Side-chain edits in an antibody Fv against a helix-turn-helix protein

The target is a helix-turn-helix domain-containing protein.

Target sequence: MDKERLEIPVWEKMNLTVEEAAAYSNIGIRTLQDKLREPGCPFVIKIGNRKLVKRKAFEKYIEQNIRL

Starting antibody Fv: VH: EVQLLESGGGLVQPGGSLRLSCAASGFTVDEYEMSWVRQAPGKGLEWVSSISPELDSNYYADSVKGRFTISRDNSKNTLYLQMNSLRAEDTAVYYCARDYYDESEPTIPFDVWGQGTTVTVSS VL: QAVLTQPASLSASPGASASLTCTLRSGINVFLQTIYWYQQKPGSPPQYLLRYYSDSSKQQGSGVPSRFSGSKDASANAGILLISGLQSEDEADYYCMIDFGDSDVFGGGTKLTVL

In silico complex, binder last:
């Protein structure tokens, strides 16, 4: 079955907006914005003037912090 | 000095409408995330709505979605909360609040608060 | 189940310490959340105290005494506000808050009484 060409599910996207990442993880928008500004953030990618969340790196970050 | 002053509260019947205002001084409302937080008599704090200039987005608590609208008027440096279809459970003191934001520092939510304006929804 | 649960009241003696808990709902991991704390005295709006994510990512509010500090208790899935050297002016309501998805959520608040 073909998916609609205009939408890609969040779990299939390579990069997420901050709002998408917050919805996906239940981590709050402010917390994510702060993390994206931190030096050495493993899941930030800048495209133009926007900071986006690299989904797979973000999932890895979450897994590592839960297992602490 | 950063200051927030709410106004527009009052007594209203269920199903009625009110518009709350929050006059800001010492900063410009279009550069900071701003929020409404309410407190029912003798109860705790409840977040109501936020407007984010960085994300160009408005957010609402589920309890007010579709009934309340947050907005701002940059020429008057004022935040608004349009409240429609009011219910008894909307009775509260409504606070206006501002986040502290600096690109080089962690965000402080609700760093500055107004003194609040009281909304009473009663037959 | 509430997203954040705080005990309704807590009492402690002057000079002692009070440990105020903010327990997150099952399924929300405290280590992924920034815990914000606010103080409210009668007849006044709340005031920001501090935030805690980790020892390397925390912040004290301007003018907030160093005897206020934040931490996390992994075994309880909770944020902790510690107030040491309690003074009478510390008697107040204390709220925790998290940003959670696109929303903000407050705990129910703890009334701290200093005997």
């Amino acid at each position: 079955m073909d998916k609609e060409r205009l939408e890609i599910p969040v779990w299939e996207k390579m990069n997420l907006t901050v709002e998408e990442a917050a919805a996906y993880s239940n981590i709050g928008i402010r917390t994510l914005q702060d993390k994206l500004r931190e030096p050495g953030c493993p899941f930030v990618i800048k495209i133009g003037n926007r900071k986006l969340v690299k989904r797979k790196a973000f999932e890895k970050y979450i897994e590592q912090n839960i297992r602490l | 000095e950063v200051q927030l002053l709410e106004s527009g509260g009052g007594l209203v019947q269920p199903g009625g409408s009110l518009r709350l205002s929050c006059a800001a001084s010492g900063f410009t409302v279009d550069e900071y995330e701003m929020s409404w937080v309410r407190q029912a008599p003798g109860k705790g704090l409840e977040w109501v709505s936020s407007i984010s200039p960085e994300l160009d987005s408005n957010y609402y608590a589920d309890s007010v979605k579709g009934r309340f609208t947050i907005s701002r008027d940059n020429s008057k440096n004022t935040l608004y909360l349009q409240m429609n279809s009011l219910r008894a459970e909307d009775t509260a003191v409504y606070y206006c609040a501002r986040d502290y934001y600096d690109e080089s520092e962690p965000t402080i939510p609700f760093d500055v608060w107004g003194q609040g304006t009281t909304v009473t929804v009663s037959s | 189940q509430a997203v954040l649960t705080q005990p309704a009241s807590l009492s402690a003696s002057p000079g002692a310490s009070a440990s105020l808990t903010c327990t997150l709902r099952s399924g929300i991991n405290v280590f992924l959340q920034t815990i914000y704390w606010y103080q409210q005295k009668p007849g006044s709006p709340p005031q920001y105290l501090l935030r805690y994510y980790s020892d390397s990512s925390k912040q004290q509010g301007s003018g907030v005494p160093s005897r206020f500090s934040g931490s996390k208790d992994a075994s309880a899935n909770a944020g902790i506000l510690l107030i040491s050297g309690l003074q009478s002016e510390d008697e107040a309501d204390y709220y925790c808050m998290i940003d959670f998805g696109d929303s903000d959520v407050f705990g129910g608040g703890t009334k701290l009484t200093v005997l």

None of these binders has been made or assayed, and all structures and binding effects are predictions.

The first mutant changes H:serine 57 to aspartate and L:asparagine 29 to arginine (H: and L: mark the heavy and light chains, each numbered sequentially; target residues have no prefix). In this variant, predicted recognition is far poorer than in the parent, meaning the best design so far. H:Ser57 originally hydrogen-bonds to Glu19, while L:Asn29 grazes Ile66. An aspartate facing Glu19 could be repelled, but the mutant cannot be placed reliably on the target, and either edit may be responsible. Neither is kept.

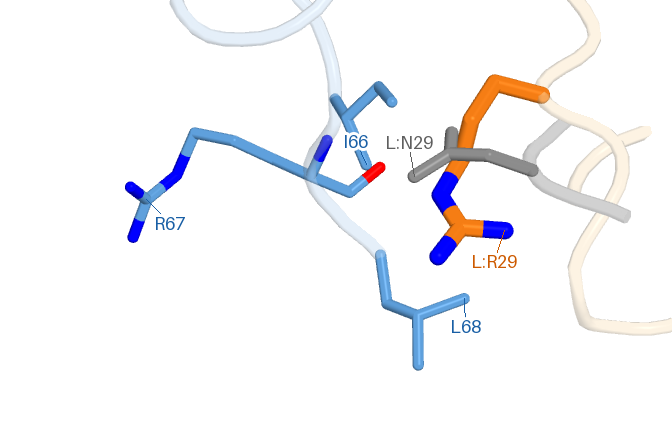
L:asparagine 29 to arginine near Ile66, Arg67 and Leu68, with the old side chain gray, the new one orange and target residues blue. In every panel, a dashed line is a polar contact in that particular model; a bond that most other predictions lack is treated as absent in the text.

Relative to the parent, changing L:arginine 51 to serine gives a roughly equivalent predicted binder. This framework arginine forms a salt bridge with Asp34, whereas serine makes no lasting contact. The hydrogen bonds from H:Ser57 and H:Tyr59 to Glu19 also disappear, so these polar contacts seem to contribute little on balance. The parent stays.

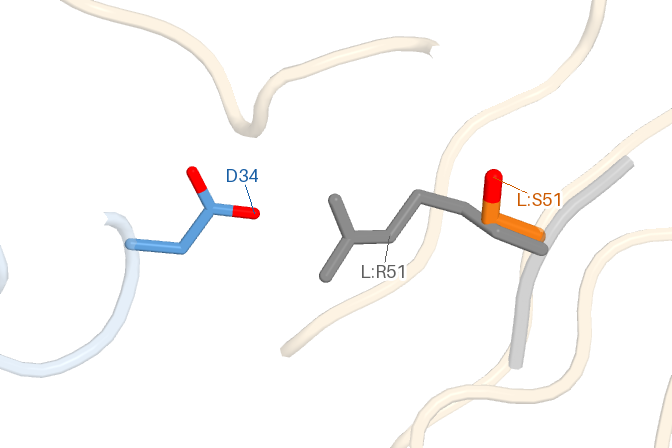
L:arginine 51 to serine, shown with Asp34.

With L:leucine 32 changed to phenylalanine and L:glycine 101 to valine, the binder is predicted to underperform the parent severely. L:Leu32, in CDR-L1, nestles against Ile27, Ile62 and Ile66, and the backbone of L:Gly101, in CDR-L3, hydrogen-bonds to that of Asn26 and Ile29. Both edits add bulk at close contacts, but no dependable complex emerges to show which is at fault. Both are dropped.

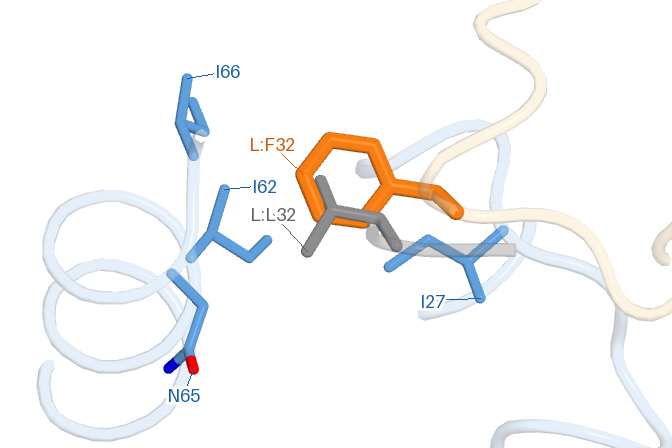
L:leucine 32 to phenylalanine, shown with Ile27, Ile62, Asn65 and Ile66.

In the mutant changing L:serine 57 to asparagine and L:aspartate 102 to tryptophan, computed recognition is far poorer than in the parent. The original residues, in CDR-L2 and CDR-L3, only brush Glu38 and Ile29, respectively, so lost contacts hardly explain the result. Tryptophan may be too large for the space, although the binding geometry is uncertain and the asparagine cannot be ruled out. The parent is retained.

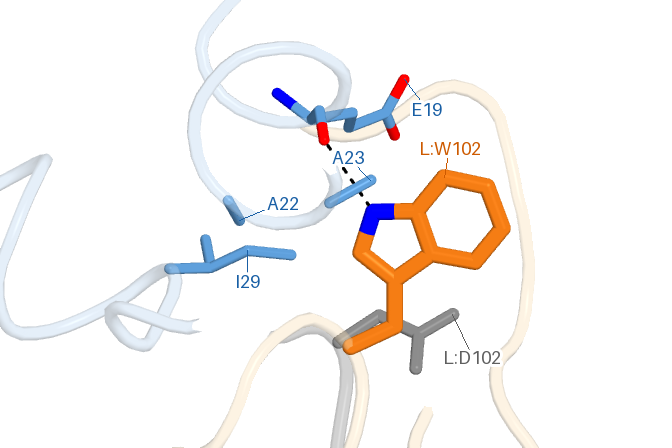
L:aspartate 102 to tryptophan, shown with Glu19, Ala22, Ala23 and Ile29.

Relative to the parent, changing H:leucine 55 to glycine and L:glycine 101 to arginine leaves expected binding about the same. The new glycine in CDR-H2 gives up packing against Glu19 and Ile29. L:Arg101 lies against Ala23 and Asn26, hydrogen-bonds to Asn26 and preserves the backbone bond to Ile29. Elsewhere, H:Thr107 gains contact with Arg30, while H:Glu33 loses its salt bridge to Arg30 and H:Ser57 its bond to Glu19. Gains and losses may cancel, and neither edit is adopted.

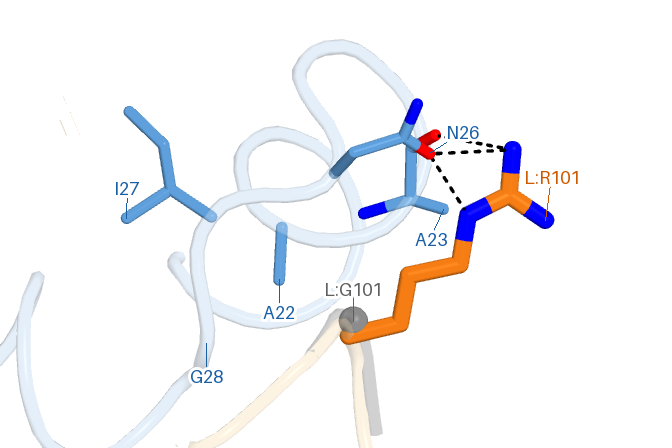
L:glycine 101 to arginine, shown with Ala22, Ala23, Asn26, Ile27 and Gly28.

With L:glycine 101 changed to valine and L:aspartate 102 to serine, the binder roughly matches the parent in predicted binding. Valine rests against Ala22, Ala23 and Asn26, keeping the backbone bond to Ile29 but not to Asn26. Serine, like aspartate, only skims Ile29, and H:Ser57 loses its bond to Glu19. Since valine fits here, L:Phe32 becomes the likelier cause of the earlier setback involving L:Val101. The parent is unchanged.

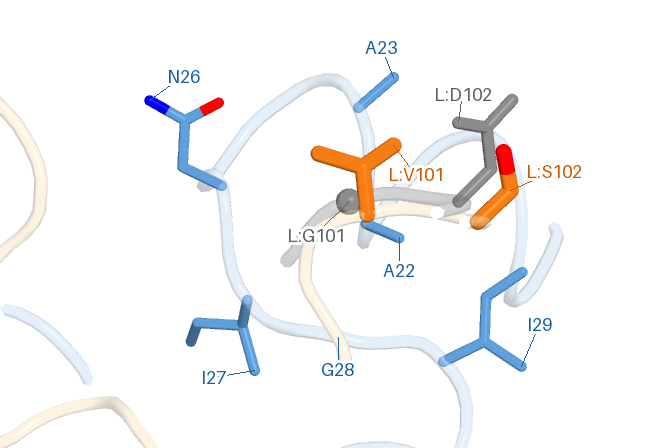
L:glycine 101 to valine and L:aspartate 102 to serine, shown with Ala22, Ala23, Asn26 and Ile29.

In the mutant changing H:glutamate 105 to serine and L:serine 103 to arginine, modelled recognition is about equal to the parent's. H:Glu105, in CDR-H3, makes a backbone hydrogen bond to Arg37 that serine does not maintain, while H:Thr107 gains packing against Arg30. Neither L:Ser103 nor L:Arg103 engages the target steadily, so the added charge appears to find no partner. The edits are set aside.

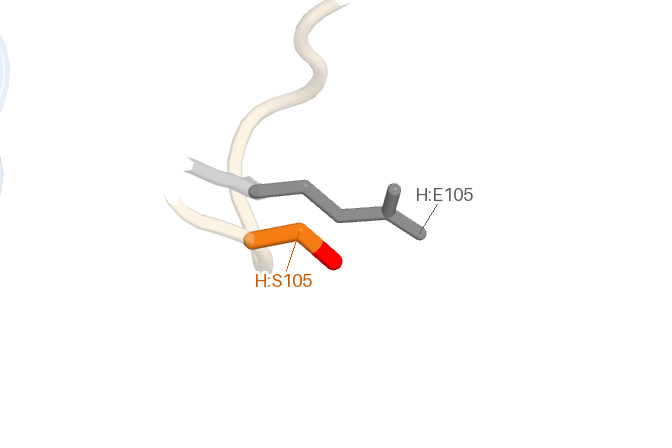
H:glutamate 105 to serine, with no target residue near enough to draw.

Relative to the parent, changing H:serine 35 to threonine yields an essentially equivalent predicted binder. Either residue at this CDR-H1 position makes only marginal contact with Arg30. The extra methyl group seems to be accommodated without adding useful packing, and serine stays.

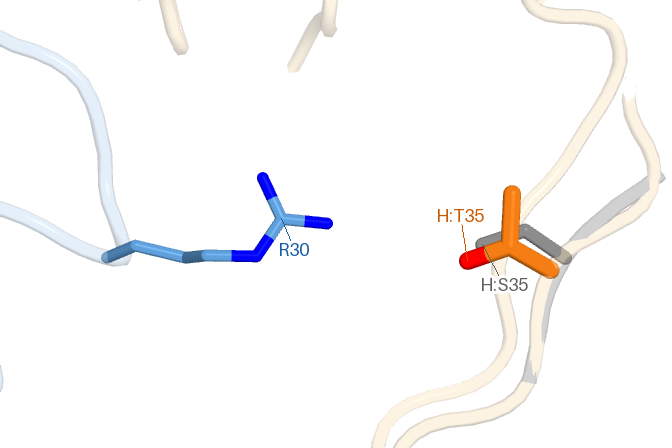
H:serine 35 to threonine, shown with Arg30.

With H:glutamate 105 changed to lysine, the binder is expected to perform about as well as the parent. Lysine makes the same backbone hydrogen bond to Arg37. Such a bond need not depend on the side chain, which may explain why even a charge reversal matters so little. The edit is not carried forward.

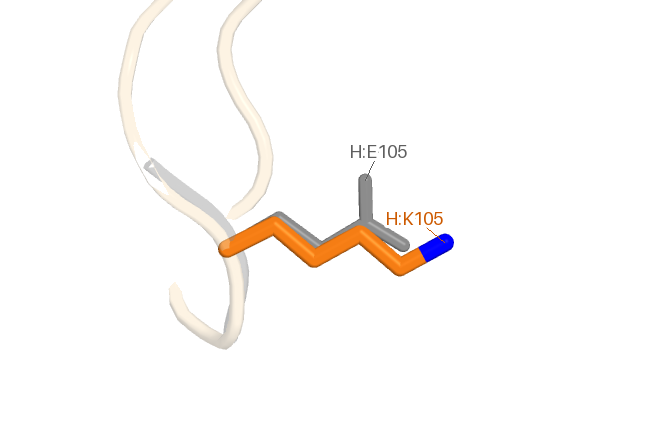
H:glutamate 105 to lysine, with no target residue within drawing range.

In the mutant changing H:glutamate 33 to phenylalanine and L:aspartate 102 to phenylalanine, predicted recognition is improved over the parent. In CDR-H1, H:Phe33 replaces a salt bridge to Arg30 with packing, a role suited to a ring beside arginine's flat guanidinium group. L:Phe102 covers Glu19, Ala22, Ala23 and Ile29, a largely nonpolar patch that aspartate scarcely reaches. H:Asp99 also gains packing against Arg30.

The newly buried surface plausibly outweighs the losses: H:Tyr59 packing against Ile29, the L:Thr34 hydrogen bond to Thr31 and the L:Asp99 backbone bond to Gly28. Neither phenylalanine can be credited alone, and both enter the new parent.

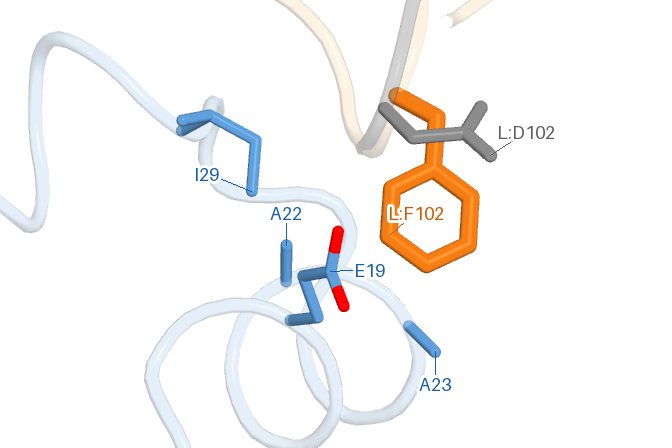
L:aspartate 102 to phenylalanine, shown with Glu19, Ala22, Ala23 and Ile29.

Relative to this parent, changing H:proline 109 to tyrosine and L:aspartate 104 to glycine makes a far poorer predicted binder. Both original residues hold Arg30, H:Pro109 by packing from CDR-H3 and L:Asp104 by a salt bridge from CDR-L3. The mutant has no trustworthy bound arrangement. Crowding Arg30, removing its counter-charge or altering the shape of either loop could each contribute. Both edits are discarded.

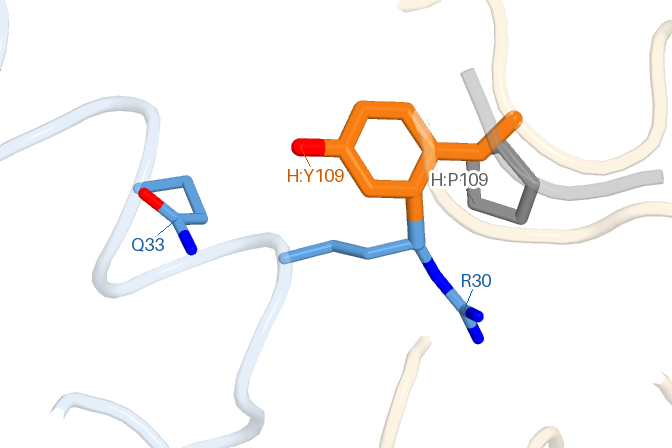
H:proline 109 to tyrosine near Arg30 and Gln33, with the old binder superimposed on the new pose.

With L:threonine 34 changed to tyrosine, the binder is predicted to outperform the parent. Threonine at this CDR-L1 position now only grazes Thr31. Tyrosine reaches farther, lying against Thr31 and Lys35 and hydrogen-bonding to Glu38, while L:Asp99 gains packing against Arg30. The gain belongs to this single edit, probably because the ring covers helix surface, including lysine's hydrocarbon stem, that threonine cannot reach. This mutant becomes the parent.

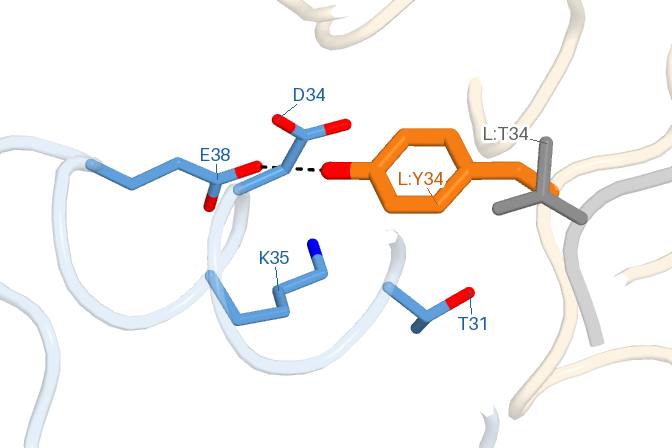
L:threonine 34 to tyrosine, shown with Thr31, Asp34, Lys35 and Glu38.

In the mutant changing H:serine 52 to aspartate and L:phenylalanine 100 to histidine, computed recognition is better than in the parent. H:Ser52, in CDR-H2, has no stable partner on the target, whereas aspartate hydrogen-bonds to Gln33. In CDR-L3, histidine keeps phenylalanine's packing against Asn26 and adds a hydrogen bond to that residue's backbone. Each edit supplies a polar partner for a polar group, so either or both may help. Both are carried forward.

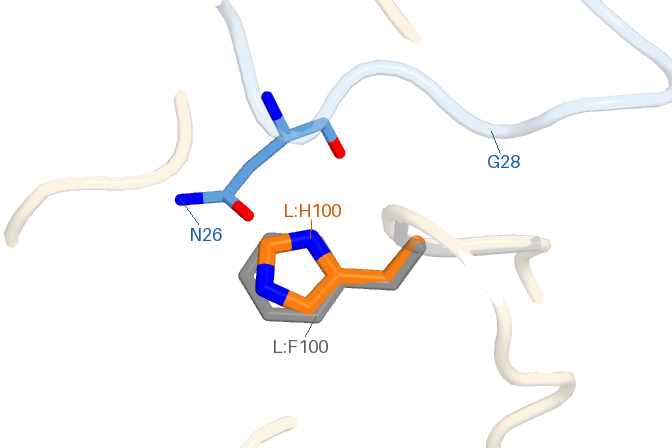
L:phenylalanine 100 to histidine, shown with Asn26 and Gly28.

Relative to the updated parent, changing H:tyrosine 101 to arginine and L:tyrosine 34 back to threonine makes a much poorer predicted binder. H:Tyr101, in CDR-H3, lies against Arg37; arginine instead hydrogen-bonds to Gln33 and brings its positive charge close to Arg37. H:Glu103 and H:Glu105 lose their backbone bonds to Arg37, and H:Glu54 its bond to Gln33. L:Thr34 gives up the ring's packing against Thr31 and Lys35, although L:Arg51 regains its salt bridge to Asp34. Repulsion and lost packing are both plausible causes. The parent stands.

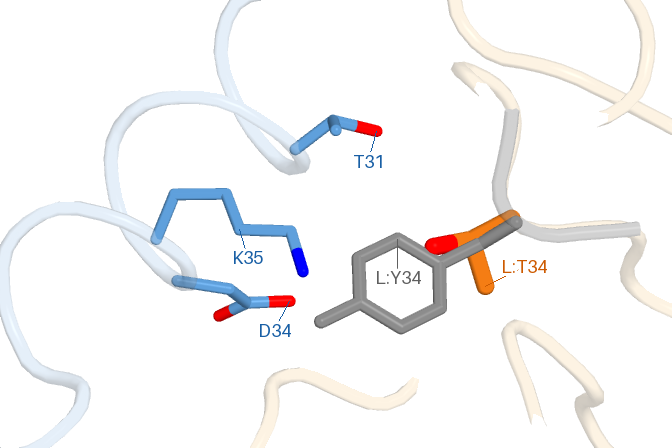
L:tyrosine 34 to threonine, shown with Thr31, Asp34 and Lys35.

With H:aspartate 52 changed to threonine and L:phenylalanine 31 to glutamine, the binder underperforms the parent in modelled binding. Threonine, like the original serine, fails to hold Gln33. In CDR-L1, L:Phe31 rests against Arg67, whereas glutamine only brushes Asn65 and Leu68. Packing of H:Pro106 against Asp34 and L:Asn29 against Ile66 also goes. New contacts from L:Leu32 to Asn65, L:Tyr34 to Glu38 and L:Arg51 to Asp34 apparently fail to compensate. The two edits' effects cannot be separated, and neither is kept.

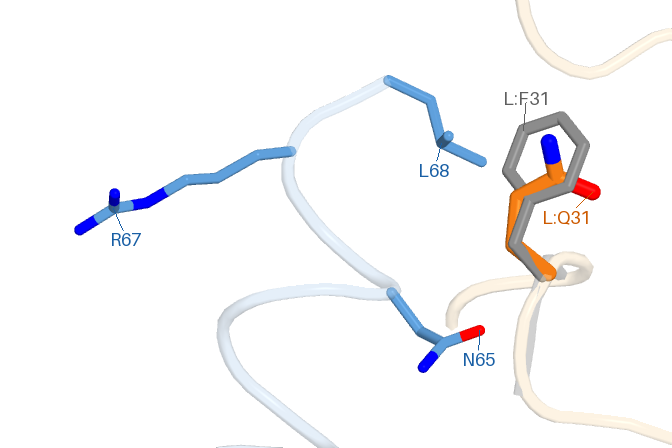
L:phenylalanine 31 to glutamine, shown with Asn65, Arg67 and Leu68.

In the mutant changing only L:tyrosine 34 to threonine, predicted recognition is poorer than in the parent. Packing against Thr31 and Lys35 shrinks to a glancing contact with Thr31, and H:Pro106 no longer rests against Asp34. Neither added H:Asp99 packing against Arg30 nor the restored L:Arg51 salt bridge makes up the difference. The decline is smaller than when H:Arg101 accompanies this edit, suggesting that the arginine does harm of its own. Tyrosine stays.

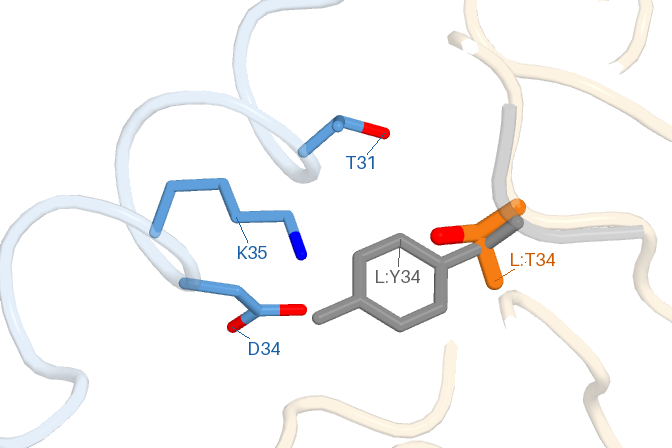
The single edit L:tyrosine 34 to threonine, shown with Thr31, Asp34 and Lys35.

Relative to the parent, returning H:phenylalanine 33 to glutamate and H:aspartate 52 to serine makes a poorer predicted binder. Glutamate trades ring packing against Arg30 for the original salt bridge, and serine loses the hydrogen bond to Gln33. At least one of H:Phe33 and H:Asp52 therefore appears useful, though this pairing cannot show which. Both are retained.

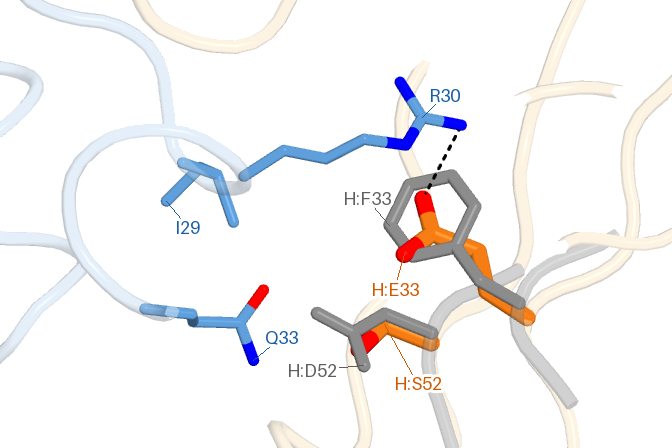
H:phenylalanine 33 to glutamate and H:aspartate 52 to serine, shown with Ile29, Arg30 and Gln33.

The best design overall combines H:glutamate 33 to phenylalanine, H:serine 52 to aspartate, L:threonine 34 to tyrosine, L:phenylalanine 100 to histidine and L:aspartate 102 to phenylalanine. It is predicted to bind far better than the starting Fv, and its interface is modelled with confidence.

Final design: VH: EVQLLESGGGLVQPGGSLRLSCAASGFTVDEYFMSWVRQAPGKGLEWVSSIDPELDSNYYADSVKGRFTISRDNSKNTLYLQMNSLRAEDTAVYYCARDYYDESEPTIPFDVWGQGTTVTVSS VL: QAVLTQPASLSASPGASASLTCTLRSGINVFLQYIYWYQQKPGSPPQYLLRYYSDSSKQQGSGVPSRFSGSKDASANAGILLISGLQSEDEADYYCMIDHGFSDVFGGGTKLTVL

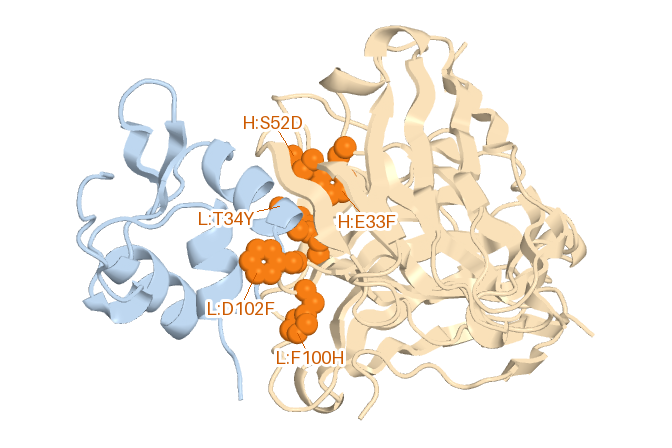
The whole final complex, with the target pale blue, the binder pale orange and side chains that differ from the start as orange spheres.

The predictions favor a binder that surrounds Arg30 with both packing and negative charge: H:Phe33 and H:Pro109 supply the surface, and H:Asp99 and L:Asp104 the salt bridges. They also favor aromatic rings along the target's helices. The clearest case is L:Tyr34 against Thr31 and Lys35. Support for L:Phe102 over Ala22, Ala23 and Ile29, and for H:Tyr101 against Arg37, comes only from paired edits. The same holds near the target's C-terminus, where aromatic L:Phe31 meets Arg67 and aliphatic L:Leu32 meets Ile62 and Ile66.

The favored polar residues reach specific partners, with H:Asp52 bonding to Gln33 and L:His100 to the Asn26 backbone. L:Asp99 bonds to the backbone from Ile29 to Thr31, H:Thr107 to Asp34 and L:Tyr53 to Tyr61, although no edit probes them. By contrast, L:Arg51 and H:Glu105 can be replaced with little predicted effect.

The predictions argue against positive charge beside Arg37 in place of H:Tyr101, shortening L:Tyr34 to threonine, and disturbing H:Pro109 and L:Asp104 together. More tentatively, they discourage an acid facing Glu19 in place of H:Ser57, and side chains bulkier than L:Leu32 or L:Phe102 at their nonpolar patches.